Side-chain recognition between a minibinder and a nuclear transport factor 2 family protein

The target is a nuclear transport factor 2 family protein from Acidobacteriota.

Target sequence: MSESDNTKVVESIFANFGRGDVPGVLAALAEDVEWLIPGPSIIPYAGLRRGHEEVAQFFMALGGAVEFEQFEPREFVAQGDTIIVLGFERGRVRATEKVFDNPWAMRFQLRRRRVVSFRSYEDTAAVAAAFSPQ

Starting minibinder sequence: EELSPEEKAEALAREVFQYQFNRAKRLDRAADREPDPEERRRRKAAVKVYLRVLIRLFKAMERAAR

All structures and changes in binding described here are computational predictions, not measurements.

The first step makes the substitution L54P in the binder's second helix, and the design scores far below the starting sequence. Leu54 rests against the target's Met60, whereas the proline variant yields no reliable bound arrangement. Proline lacks a backbone amide hydrogen and probably distorts the helix. The starting design remains the template, the best design so far, on which each step is built.

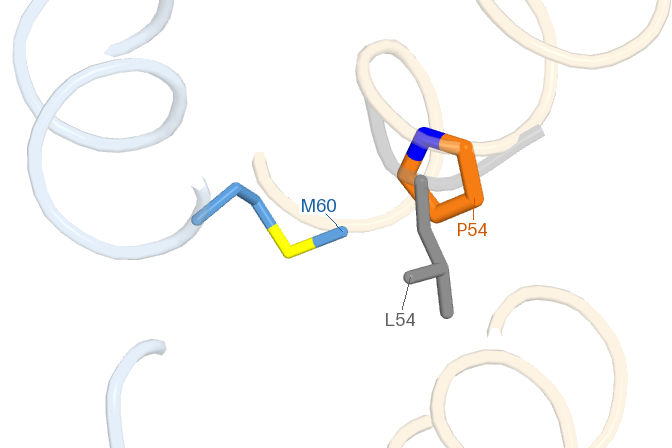
L54P beside target Met60, with the old side chain in gray, the new one in orange and the target in blue. Each close-up shows one of several predicted models, with close polar atoms joined by dashes; only those that persist from model to model count as bonds in the text.

With A46R, also in the second helix, the modelled interface deteriorates sharply. The small Ala46 lies against target Pro23, and with arginine there the binder cannot be placed with confidence. A long, charged side chain probably has no room where the surfaces approach so closely. Alanine stays.

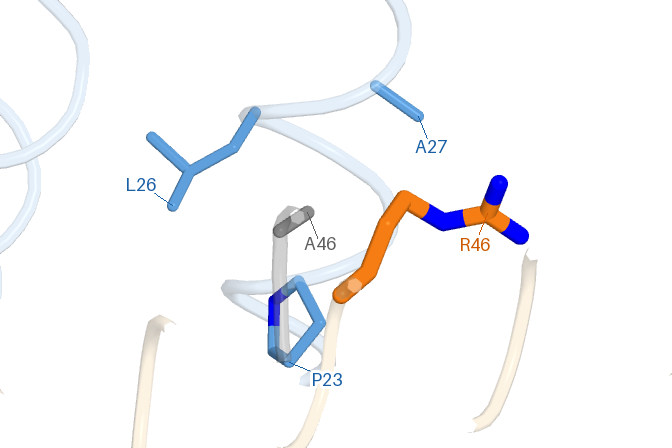
A46R with target Pro23, Leu26 and Ala27.

The next step, L27F in the first helix, makes the modelled interaction much stronger. Leu27 touches target Asp21 and Pro23, and phenylalanine keeps both while extending to Gly20. Glycine leaves its backbone exposed, so a broad, flat ring plausibly covers this loop better than a branched side chain does. Phe27 enters the template.

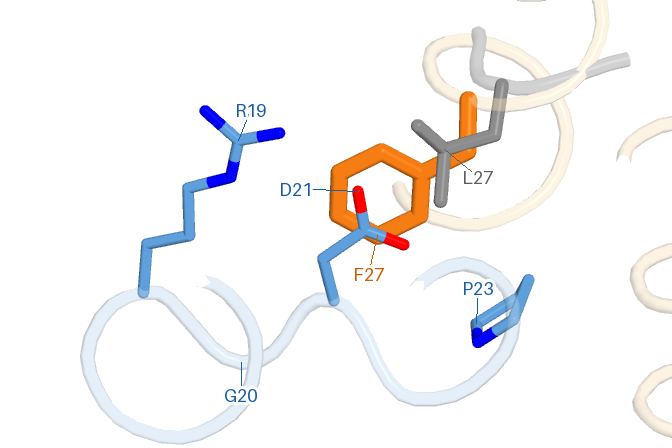
L27F with target Arg19, Gly20, Asp21 and Pro23.

V49I is predicted to be harmless but brings no gain. In the second helix, valine and isoleucine both lean on target His52 and Glu53. The extra carbon finds no new partner, and the template keeps valine.

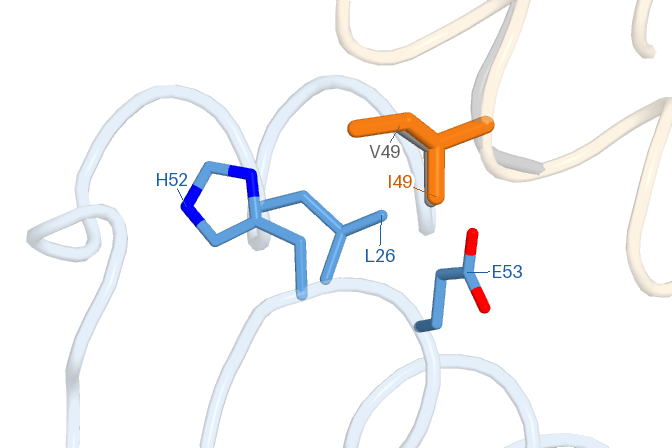
V49I with target Leu26, His52 and Glu53.

When R23S is made in the first helix, the modelled interaction gets weaker. The binder's Arg23 lies along target Gly20 and hydrogen-bonds to its backbone, while serine makes no lasting contact, presumably because it is too short. A salt bridge appearing between binder Arg43 and target Asp21 does not make up the difference. Arg23 is retained.

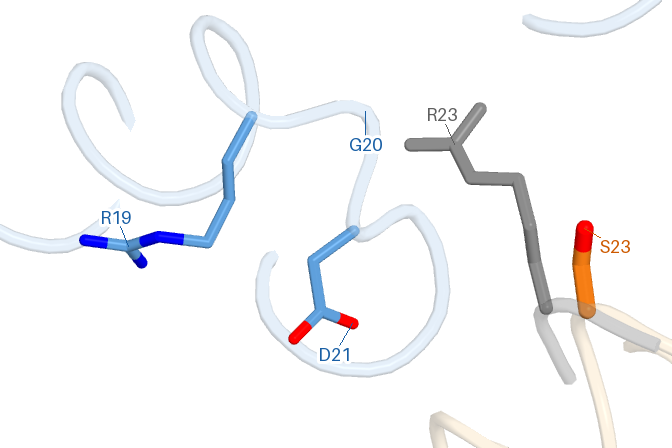
R23S with target Arg19, Gly20 and Asp21.

L54I scores below the template. Isoleucine fails to hold leucine's contact with target Met60, and the binder also loses the contacts of Val53 with Met60 and of Ala46 with target Ala27. The isomers are equally large, but isoleucine branches nearer the backbone, which may shorten its reach and disturb the seating of the helix. Leucine stays.

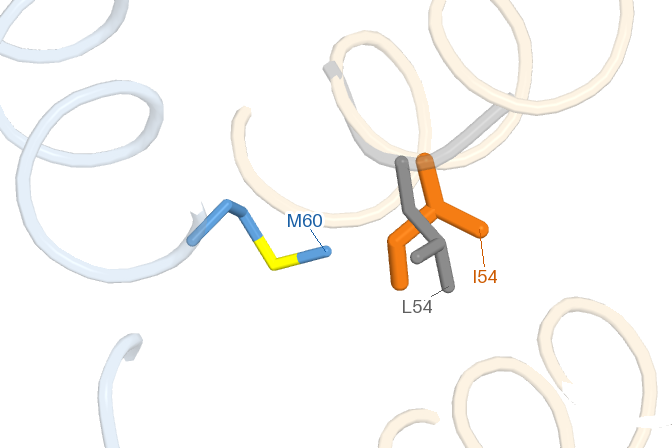
L54I beside target Met60.

The substitution A30E, in the first helix, is predicted to be helpful. Ala30 has no regular partner on the target, whereas glutamate forms a salt bridge with Arg19. It also comes near the target's negatively charged Asp21, but the attraction appears to outweigh that repulsion. Glu30 joins Phe27 in the template.

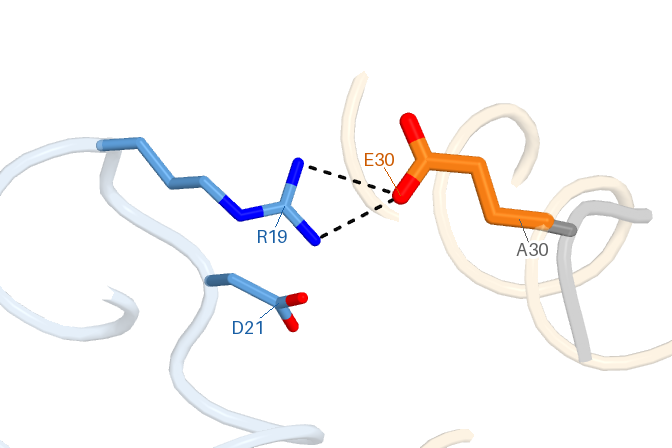
A30E with target Arg19 and Asp21.

L54I is now tried on the template containing Glu30, and the modelled interface again deteriorates. Isoleucine only grazes target Met60, and the binder's Tyr50 and Val53 lose their hold on that residue. New contacts from binder Gln20 to Met60 and from binder Arg43 to target Asp21 do not compensate. The same result in both backgrounds suggests that shape matters here as well as hydrophobicity, and Leu54 is kept.

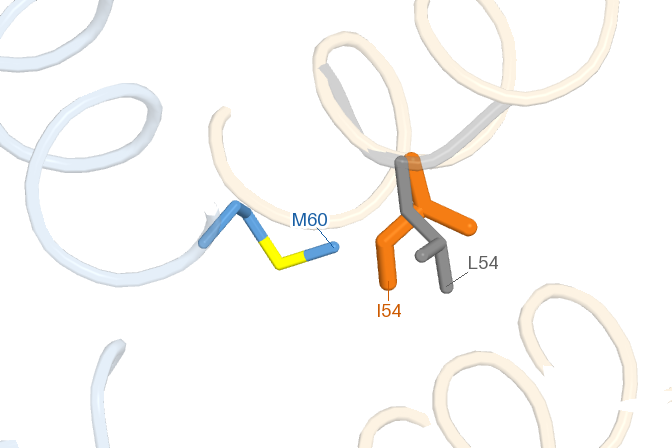
L54I in the Glu30 background, beside target Met60.

A11R leaves the modelled interaction essentially unchanged. Neither alanine nor arginine at this first-helix position engages the target consistently, so the added charge has no evident partner. The substitution is not carried forward.

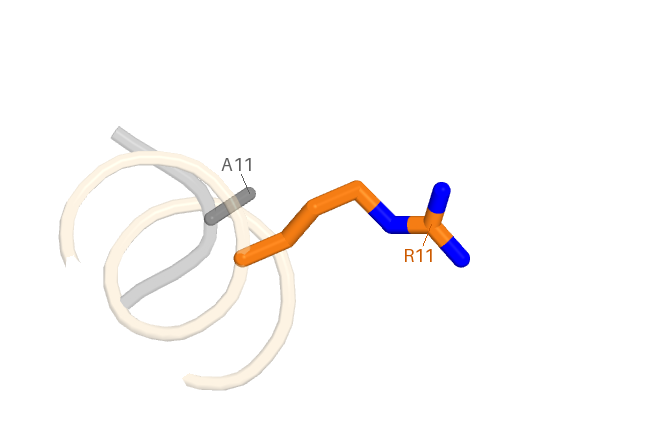
A11R, with no target residue near enough to be drawn.

F27Y is predicted to be very harmful. Phe27 in this template spreads over target Arg19, Gly20, Asp21 and Pro23. Tyrosine still meets Asp21 and Pro23, but trades the packing against Arg19 and Gly20 for a hydrogen bond to the Gly20 backbone. Accommodating the hydroxyl may shift the ring and require shedding bound water, costs that a hydrogen bond need not repay. Phenylalanine remains.

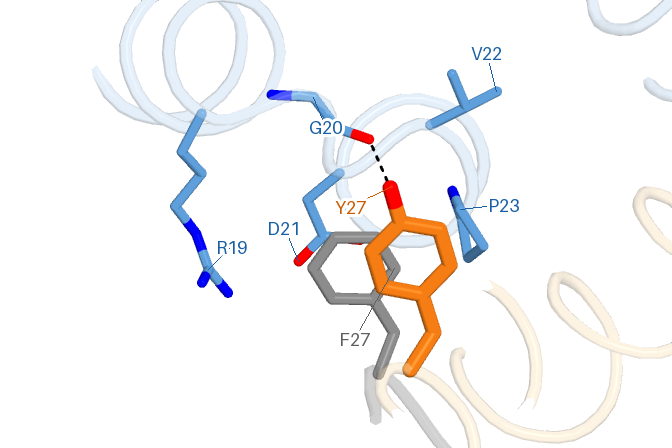
F27Y with target Arg19, Gly20, Asp21, Val22 and Pro23.

With Y50L in the second helix, the design scores about level with the template. Leucine covers the same nonpolar patch as tyrosine, formed by target Val22, Pro23 and Met60. Elsewhere, binder Arg43 pairs with target Asp21, and binder Val53 slips off Met60. Neither the ring nor the hydroxyl seems essential, but without a gain Tyr50 stays.

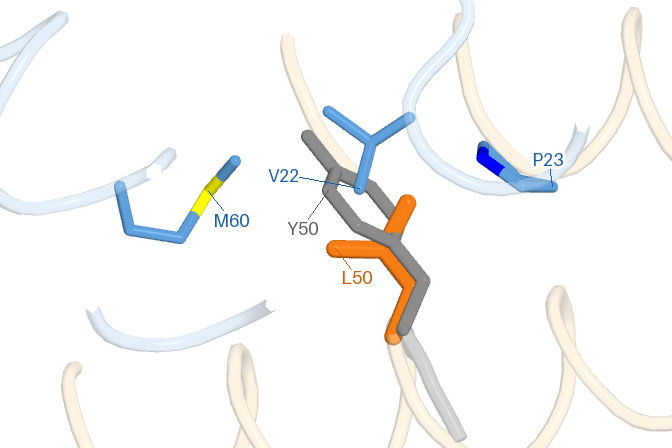
Y50L with target Val22, Pro23 and Met60.

R43E reverses a charge in the second helix, and the modelled interaction gets much weaker. Arg43 only brushes target Asn16, Asp21, Gly24 and Ala27, and glutamate keeps just a faint touch on Ala27. Such light contacts hardly explain so large a loss. Charge is a likelier cause, since arginine pairs with Asp21 in several other variants and glutamate would repel it. Arg43 is retained.

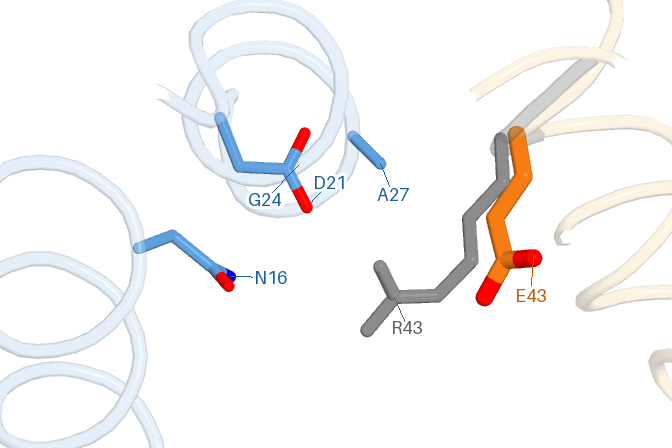
R43E with target Asn16, Asp21, Gly24 and Ala27.

The substitution Y50W makes no appreciable difference to the modelled interface. Tryptophan keeps tyrosine's contacts with target Val22, Pro23 and Met60 and adds Ala56. Binder Arg23 gains a hydrogen bond to the target's Arg19 backbone and binder Val49 reaches target Leu26, while binder Val53 leaves target Glu53. Together with the leucine result, this suggests a site that accepts hydrophobic side chains of quite different sizes. The template keeps tyrosine.

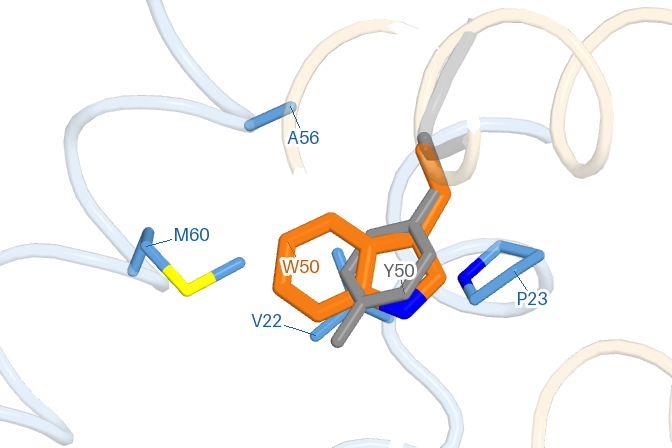
Y50W with target Val22, Pro23, Ala56 and Met60.

After V53A, the modelled interface deteriorates greatly. Val53, in the second helix, nestles against a target helix at Glu53, Ala56, Gln57 and Met60, and alanine touches only Met60. Removing valine's methyl groups probably leaves a gap between the helices. Valine stays.

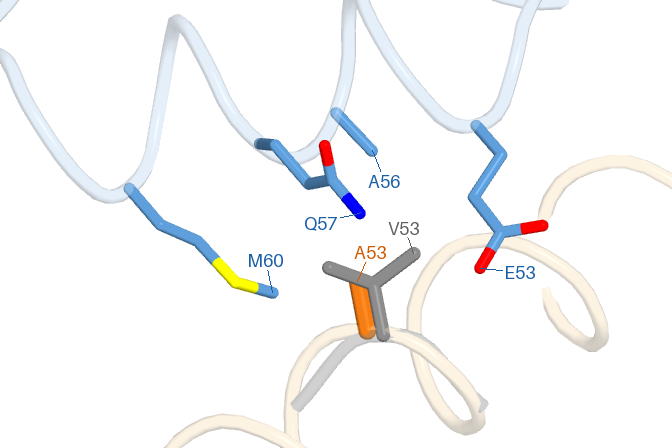
V53A with target Glu53, Ala56, Gln57 and Met60.

V47T, in the second helix, scores above the template. Valine sits against target Pro23, which the similarly shaped but more polar threonine scarcely touches. Binder Arg43 now forms a salt bridge with target Asp21 and settles onto Gly24 and Ala27. Binder Glu30 is no longer close to Asp21, and Phe27 gives up target Pro23. The benefit may come from this wider rearrangement, although the salt bridge alone is an incomplete explanation, since it also appears in variants that do not improve. Thr47 enters the template.

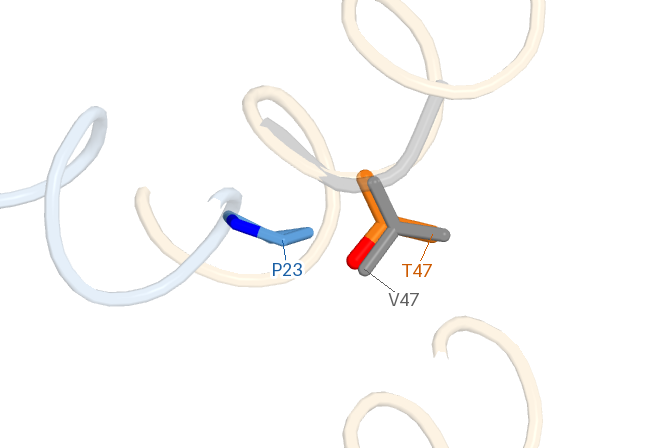
V47T beside target Pro23.

V53Y is predicted to be strongly harmful. Tyrosine meets the same target residues as valine, namely Glu53, Ala56, Gln57 and Met60, but the binder's Tyr50 and Leu54 both lose Met60. Binder Tyr50 gains target Ala56, and binder Arg23 gains a hydrogen bond to the target's Gly20 backbone, without offsetting the loss. The bulky ring probably crowds its neighbours away from the methionine, and Val53 is kept.

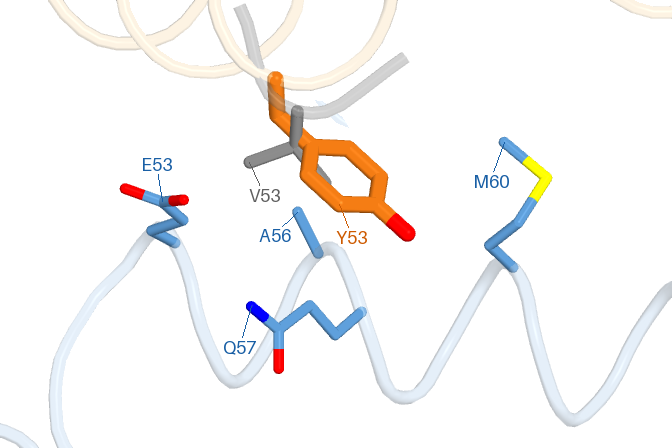
V53Y with target Glu53, Ala56, Gln57 and Met60.

The best design carries L27F, A30E and V47T. It scores far above the starting design, and its interface is predicted with confidence.

Final sequence: EELSPEEKAEALAREVFQYQFNRAKRFDREADREPDPEERRRRKAATKVYLRVLIRLFKAMERAAR

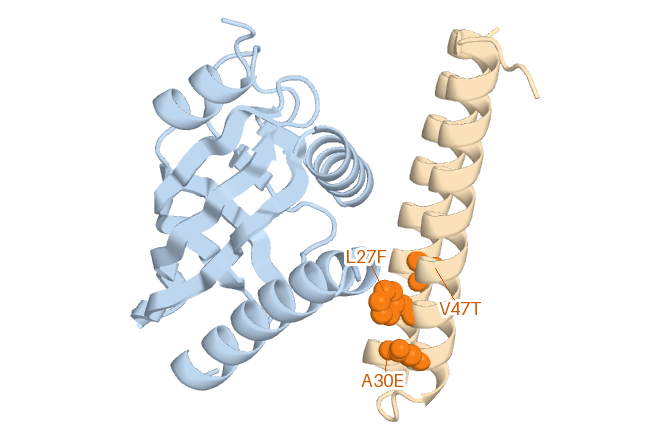
The final complex, with the target in pale blue, the binder in pale orange and the side chains that differ from the start as orange spheres.

Against this target, the predictions favor a closely fitted nonpolar face on the binder's second helix. Position 53 suits valine, with alanine apparently too small and tyrosine too large. Leucine at 54 rests on target Met60, as does Leu57, which was not varied. Position 46 suits alanine against target Pro23, Leu26 and Ala27. There is more freedom at 50, which accepts leucine, tyrosine or tryptophan, and at 49, which accepts valine or isoleucine. At 47, threonine is preferred to valine.

Around the target's Arg19, Gly20 and Asp21, the predictions favor phenylalanine at binder position 27, the long arginine at 23, and complementary charges, with Glu30 facing Arg19 and Arg43 facing Asp21. Salt bridges from binder Glu39 to target Arg114, and from binder Arg52 and Arg56 to target Glu53, are present in both the starting and final models, though their contribution is untested. The changes to avoid, by these predictions, are proline or isoleucine at 54, arginine at 46, a poorly sized side chain at 53, a hydroxyl on the ring at 27, serine at 23 and a negative charge at 43.